Scientist: What is the target, and where does the binder sit?

Colleague: It is an HdeA/HdeB family protein from Bosea. The binder, a nanobody, sits against a mostly helical surface with both hydrophobic and charged side chains. Structures and outcomes here are all computed, with nothing measured in a lab.

Scientist: These are the sequences, each numbered sequentially, without an antibody numbering scheme.

Target: MRRLAAALVSLAACSSLLHAQTAAPLDQQQFATACYAWRDHVLNAVRLNSGTGVLSADDASAMNGLTEILGKRCGGDDPQRMLHLFAVVLEALSDQGYQQ

Starting nanobody: QVQLVESGGGLVQPGGRLRLSCAASGFSPHPLVPQWYRQSPGTERELVAAILIIFDREDYGDSVKGRFTISRDNAKTTVYLEMNSLKPEDTATYYCSAFDTEGEYWGRGTQVTVSS

The predicted pose of the binder on its target:
Amino acid sequence: MRRLAAALVSLAACSSLLHAQTAAPLDQQQFATACYAWRDHVLNAVRLNSGTGVLSADDASAMNGLTEILGKRCGGDDPQRMLHLFAVVLEALSDQGYQQ
Amino acid sequence: QVQLVESGGGLVQPGGRLRLSCAASGFSPHPLVPQWYRQSPGTERELVAAILIIFDREDYGDSVKGRFTISRDNAKTTVYLEMNSLKPEDTATYYCSAFDTEGEYWGRGTQVTVSS
């Protein structure tokens, strides 16, 4: 009785702990991974266009700062929102004729 | 430290107008992407409008393009949402949001109800 109850409790606790400790939802982890990839894409676009007639050095510095602020949230509770904001940034860069 | 306060919500008839305001207390010197979101019960939060300050570029949700305008005052301390041609579908709680170097901030929301 006691050994069976202890085994069941240990098995349930282990399963619950494993799920809780490893269980970020797969969609949220996928969005976070994509969010970091889009951050890196924006940083590269800013680097390629820094100091051009299209993106000044001051604007490149401000863009890098914004990208770092947004990127800190990729691992947060709403990576989908961060992805959307990066897409808006990239569309703005594309509309200005920036290299990507 | 930074607190965002929305105002200007209320009850309005279809076809009406409202102007929402978002004021920051404890002002951050780096609000780079001021934003407006809205949420109705049982739905996901939806982007309404944003300004990318670096490009002075406005972005709007598809459902509000041509009817809503995001703007800032000359002192850059207050963000506005001008809402024209309001429809019952615009009924929601409206939130402002911003980023600074320390984090992300949200207002508590202001209710907009468009009803006869």
């Amino acid at each position: 009785m006691r050994r069976l109850a202890a085994a069941l409790v240990s098995l349930a606790a282990c399963s619950s702990l494993l799920h809780a400790q490893t269980a970020a939802p797969l969609d949220q982890q996928q969005f976070a991974t994509a969010c970091y990839a889009w951050r890196d894409h924006v940083l590269n676009a800013v680097r390629l266009n820094s100091g051009t007639g299209v993106l000044s050095a001051d604007d490149a510095s401000a863009m890098n700062g914004l990208t770092e602020i947004l990127g800190k949230r990729c691992g947060g509770d709403d990576p989908q929102r961060m992805l959307h904001l990066f897409a808006v940034v990239l569309e703005a860069l594309s509309d200005q004729g920036y290299q990507q | 430290q930074v607190q965002l306060v929305e105002s200007g919500g209320g009850l309005v008839q279809p076809g009406g107008r409202l102007r929402l305001s978002c004021a920051a207390s404890g002002f951050s010197p780096h609000p780079l992407v001021p934003q407006w979101y809205r949420q109705s019960p049982g739905t996901e939060r939806e982007l309404v409008a944003a300004i990318l300050i670096i490009f002075d570029r406005e972005d709007y949700g598809d459902s509000v393009k041509g009817r809503f305008t995001i703007s800032r005052d000359n002192a850059k301390t207050t963000v506005y949402l001008e809402m024209n041609s309001l429809k019952p579908e615009d009924t929601a709680t409206y939130y402002c949001s911003a980023f600074d170097t320390e984090g992300e901030y949200w207002g508590r929301g202001t209710q907009v109800t468009v009803s006869s």

Every substitution is in the nanobody, and each variant is compared with the best design so far, the reference. What does Pro31 to Ile do in CDR1?

Colleague: Computed binding goes up, making this the reference. Neither residue touches the target steadily, so contacts don't explain the gain.

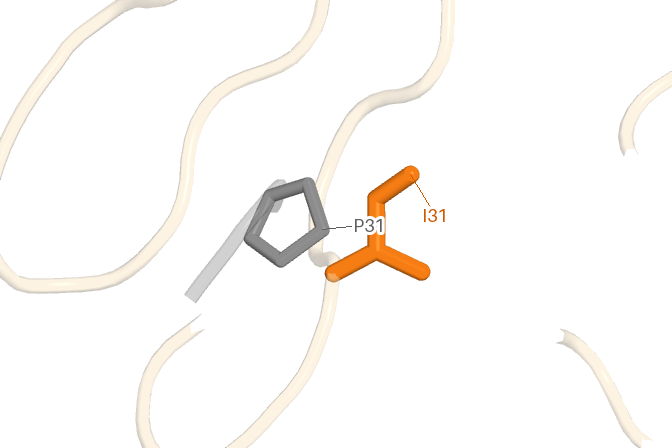
Pro31 to Ile, with the old side chain gray, the new one orange and no target residue (blue in other close-ups) near enough to draw. Only one of the repeated predictions is pictured each time, with dashes for its possible hydrogen bonds; only those that persist from model to model count as bonds in the text.

Scientist: And Phe55 to Gly with Arg57 to Lys, in CDR2?

Colleague: Computed binding is about level, so the reference stays. Glycine gives up the ring's packing against target Met63, Ala92, Leu93 and Tyr98, while lysine keeps the salt bridges to target Glu91 and Asp95. The ring may be dispensable.

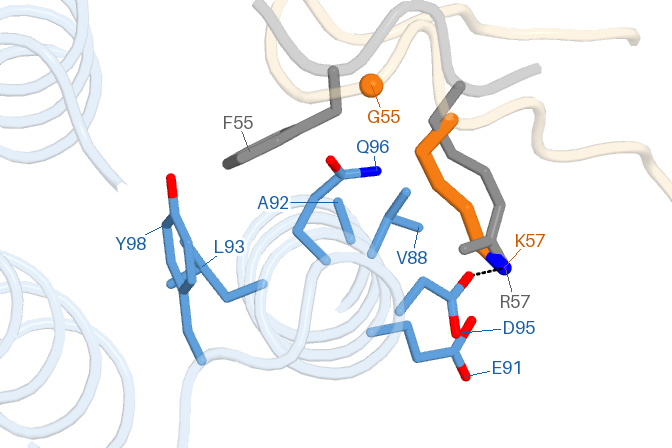
Phe55 to Gly and Arg57 to Lys, with target Glu91, Ala92, Leu93 and Asp95.

Scientist: What about Val33 to Gly in CDR1 with Asp100 to Tyr in CDR3?

Colleague: That variant is predicted to bind worse and is dropped. Valine lay against target Leu66, and aspartate grazed Ile69. The new complex cannot be placed reliably, leaving the cause uncertain.

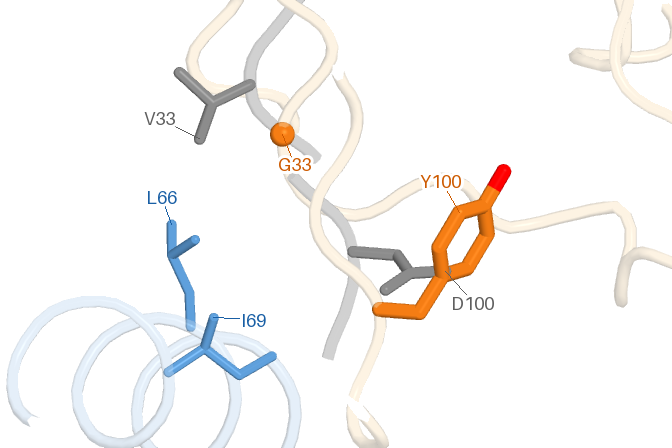
Val33 to Gly and Asp100 to Tyr, with target Leu66 and Ile69.

Scientist: Arg57 to Tyr, with Thr101 to Ser in CDR3?

Colleague: The pair is computed to be favorable, and both carry forward. Tyrosine trades the salt bridges for packing across target Val88, Glu91, Ala92 and Asp95, while serine loses threonine's contact with target Gly65. The broad ring may suit that helix face, though either substitution could be responsible.

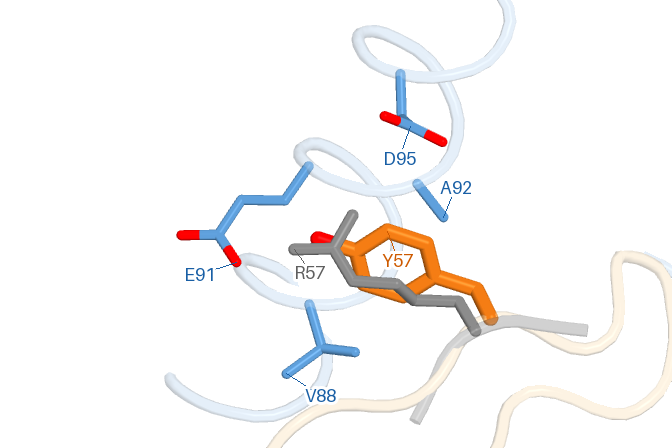
Arg57 to Tyr, with target Val88, Glu91, Ala92 and Asp95.

Scientist: How does Tyr57 to Ile fare with Asp59 to Gly, also in CDR2?

Colleague: Computed binding goes down, so neither stays. Isoleucine meets target Ala92, Gln96 and Tyr98 but leaves Glu91 and Asp95. Glycine removes a like charge near target Glu91, yet only brushes Val88, where aspartate packed. The nanobody shifts, and its Gln35 loses a hydrogen bond to target Arg81.

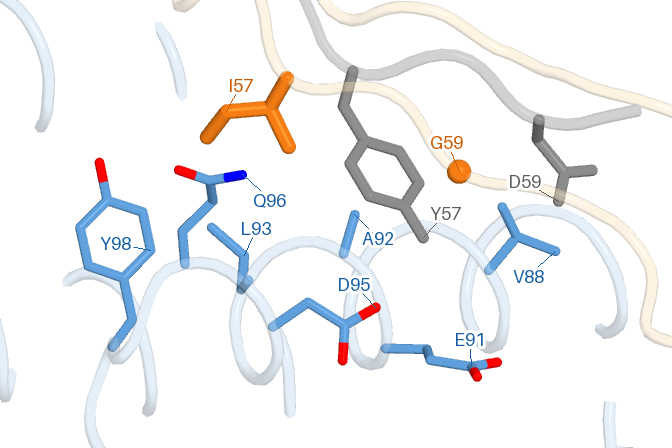
Tyr57 to Ile and Asp59 to Gly, with target Val88, Glu91, Ala92 and Asp95.

Scientist: Val33 to Leu with Phe55 to Leu?

Colleague: This is predicted to bind better and becomes the reference. Leu33 reaches beyond target Leu66 to Leu70 and Leu85, plausibly filling that hydrophobic patch more fully. The nanobody's Leu55 covers less than the ring did but retains target Ala92, Leu93 and Tyr98. Their contributions can't be separated.

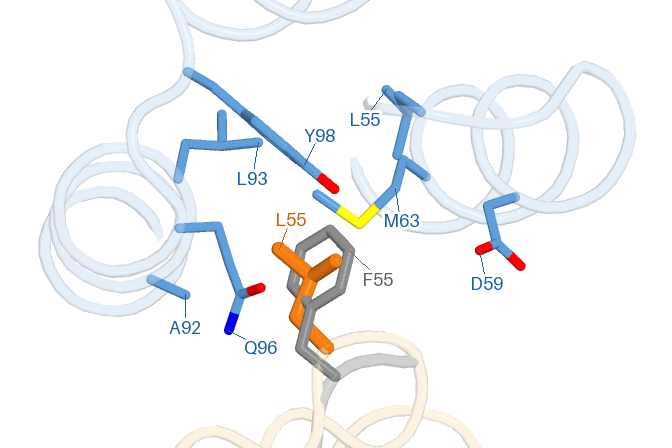
Phe55 to Leu, with target Met63, Ala92, Leu93 and Tyr98.

Scientist: Leu33 to Tyr, with Glu104 to Arg in CDR3?

Colleague: Computed binding goes down sharply, and both are discarded. Tyrosine touches the same three leucines, but Glu104's salt bridges to target Arg73 and Arg81 give way to a positive charge beside Arg73. The pose moves, and the nanobody's Gln35 and Tyr37 lose their hydrogen bonds to Arg81. Repulsion is a likely cause, though tyrosine's bulk may contribute.

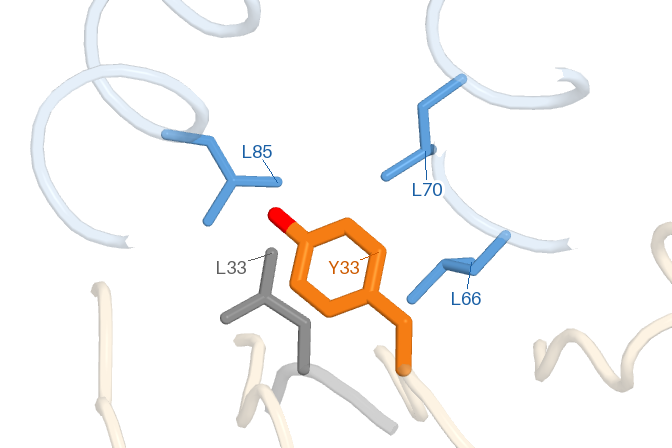
Leu33 to Tyr, with target Leu66, Leu70 and Leu85.

Scientist: What of Ile54 to Leu in CDR2?

Colleague: Computed binding hardly changes, so isoleucine stays. Leucine keeps target Ala62 and Met63 and loses Asp59, suggesting that the exact shape matters little here.

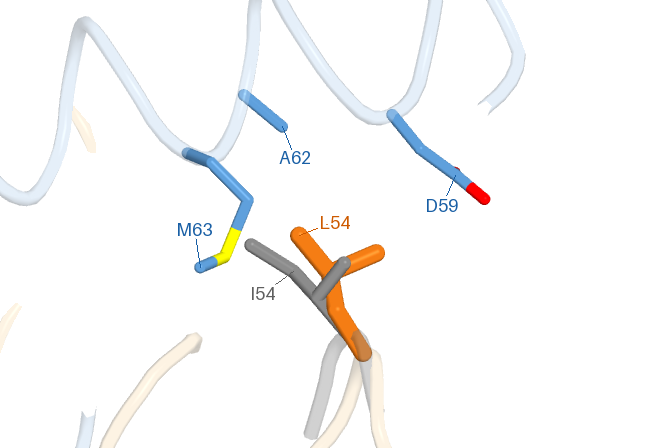
Ile54 to Leu, with target Asp59, Ala62 and Met63.

Scientist: And Ile54 to Val with Tyr57 to Lys?

Colleague: The pair is computed to be neutral and isn't adopted. Valine holds target Asp59 and Met63 but loses Ala62. Lysine forms salt bridges with target Glu91 and Asp95, perhaps making up for the ring's packing.

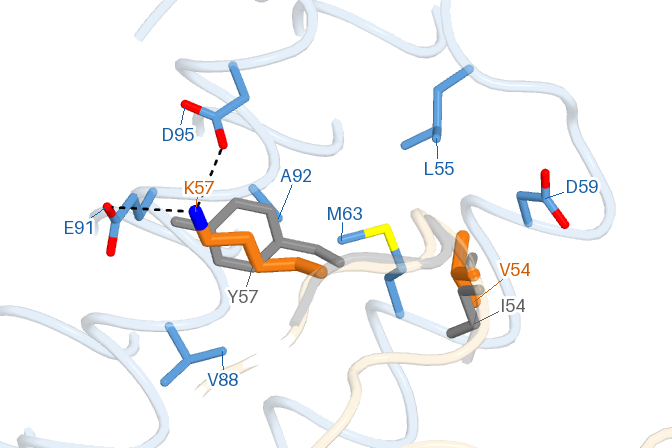
Ile54 to Val and Tyr57 to Lys, with target Asp59, Met63, Glu91 and Asp95.

Scientist: Ser97 to Arg, in CDR3?

Colleague: It is predicted to bind far worse, so serine remains. Serine's hydrogen bond to target Arg81 goes, as do those from the nanobody's Gln35 and Tyr37, and arginine makes only glancing contacts. A large positive side chain probably disrupts the polar cluster around Arg81.

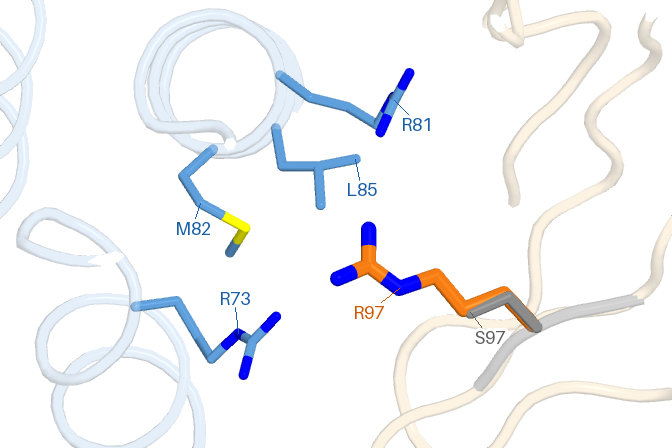
Ser97 to Arg, with target Arg73, Arg81, Met82 and Leu85.

Scientist: What happens with Glu104 to Leu?

Colleague: Computed binding goes down, and glutamate is retained. Leucine rests against target Arg73 and Arg81 but cannot form salt bridges. Packing alone apparently doesn't replace the charge.

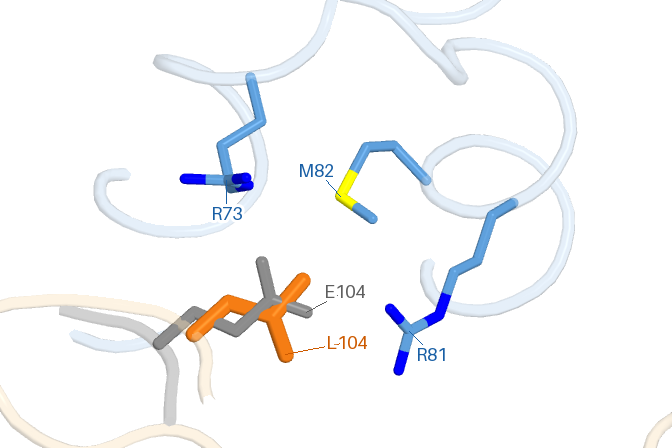
Glu104 to Leu, with target Arg73, Arg81 and Met82.

Scientist: Leu33 to Ile, with Leu52 to Arg in CDR2?

Colleague: That is computed to be strongly unfavorable and is set aside. No dependable pose emerges. Leu33 lay among the target's leucines and Leu52 against target Met63 and Val89, so burying a charge could be costly, but isoleucine's different branching might also matter.

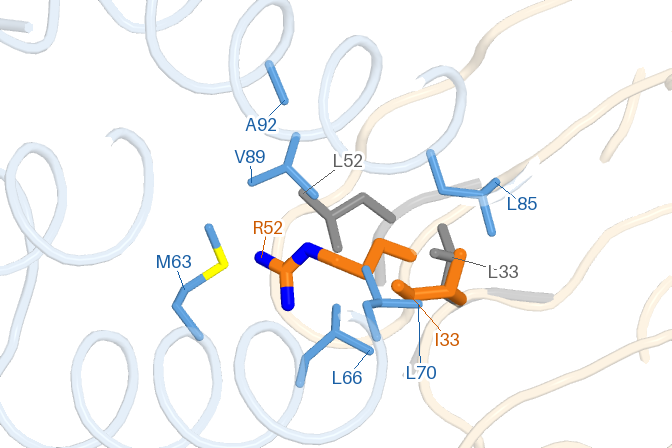
Leu33 to Ile and Leu52 to Arg, laid onto the earlier design's pose, with target Met63, Leu66, Leu70, Leu85 and Val89.

Scientist: Glu102 to Val with Glu104 to Gln, both in CDR3?

Colleague: The variant is predicted to bind worse, leaving the reference unchanged. Position 102 skims target Ile69 either way. Glutamine resembles glutamate in size, but both salt bridges vanish, along with the hydrogen bonds from the nanobody's Gln35, Tyr37 and Ser97 to target Arg81. Lost negative charge is again a plausible cause.

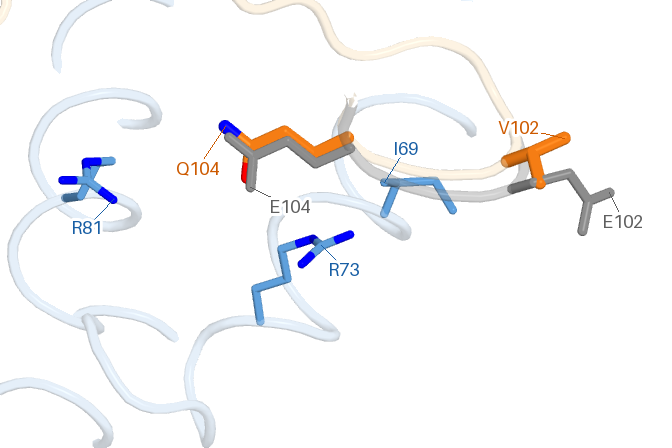
Glu102 to Val and Glu104 to Gln, with target Ile69, Arg73 and Arg81.

Scientist: How about Tyr57 to Val?

Colleague: Computed binding goes down, so tyrosine stays. Valine touches target Ala92 and Gln96 but misses Val88, Glu91 and Asp95. Like isoleucine, it seems too short to span this surface.

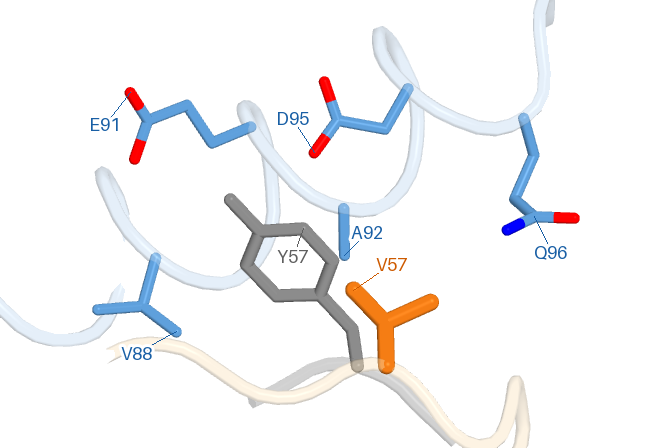
Tyr57 to Val, with target Val88, Glu91, Ala92, Asp95 and Gln96.

Scientist: Asp100 to Thr with Gly103 to Asp, in CDR3?

Colleague: Computed binding goes up, and both enter the reference. These positions only graze the target near Ile69, before and after. The nanobody's Ser101 gains packing against target Gly65, but the contacts offer little explanation.

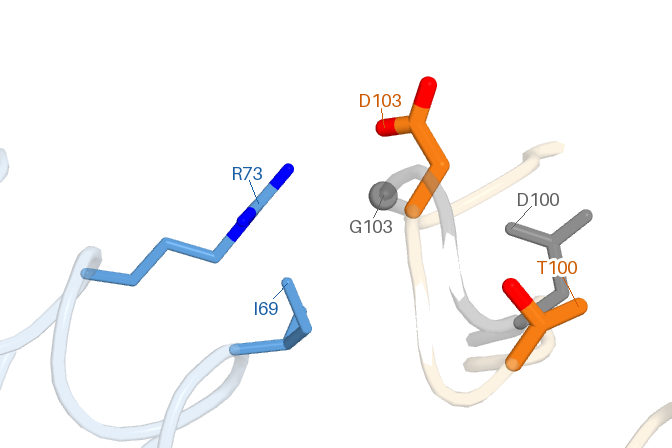
Asp100 to Thr and Gly103 to Asp, with target Ile69 and Arg73.

Scientist: Leu55 to Ile with Glu104 to Asp?

Colleague: The pair is computed to be unfavorable, so neither is kept. Isoleucine retains target Ala92 and picks up Tyr98 but loses Leu93 and Gln96. The shorter aspartate keeps both salt bridges but no longer packs against target Arg73. Either change could be the cause.

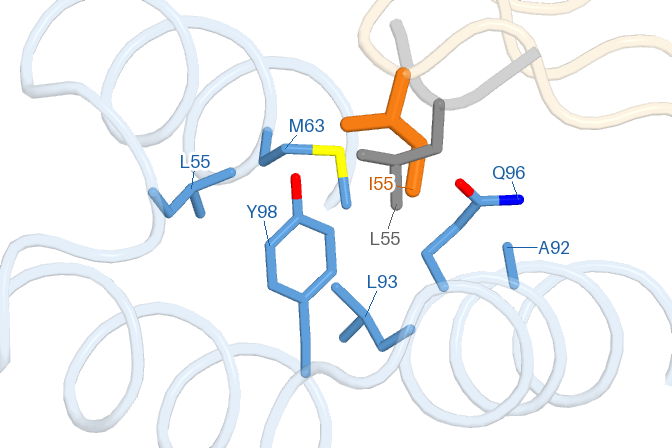
Leu55 to Ile, with target Ala92, Leu93, Gln96 and Tyr98.

Scientist: Which design is best overall?

Colleague: The one carrying Ile31, Leu33, Leu55, Tyr57, Thr100, Ser101 and Asp103. It is predicted to bind far better than the start, with a confidently modelled interface.

Final nanobody: QVQLVESGGGLVQPGGRLRLSCAASGFSPHILLPQWYRQSPGTERELVAAILIILDYEDYGDSVKGRFTISRDNAKTTVYLEMNSLKPEDTATYYCSAFTSEDEYWGRGTQVTVSS

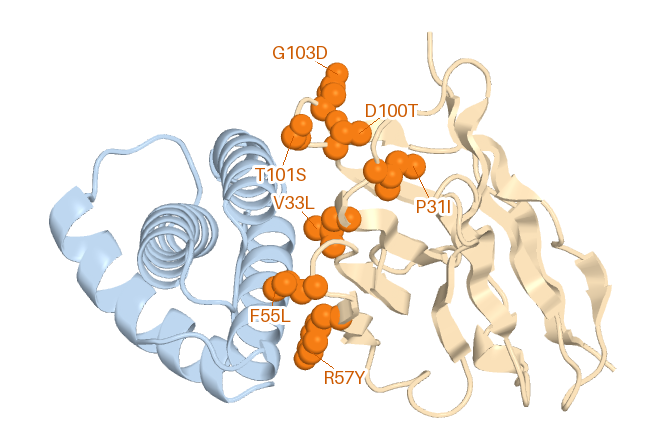
The final complex, with the target pale blue, the nanobody pale orange and side chains that differ from the start as orange spheres.

Scientist: So what does this target want from a binder?

Colleague: The predictions favor hydrophobic coverage beside well-matched polar contacts. In the nanobody, Leu33 and Phe99 cover the patch around target Leu66 and Leu85, Leu52 meets target Met63 and Val89, and Leu55 meets target Ala92 and Leu93. Position 54 tolerates several aliphatic shapes. Position 57 appears to need reach toward target Glu91 and Asp95, from tyrosine or a long positive side chain.

Target Arg81 is best served by hydrogen bonds from Gln35, Tyr37 and a small Ser97, with Glu104 bridging it and target Arg73. The predictions argue against removing or reversing that negative charge, arginine at 97, short branched residues at 57 and, less certainly, a charge at 52.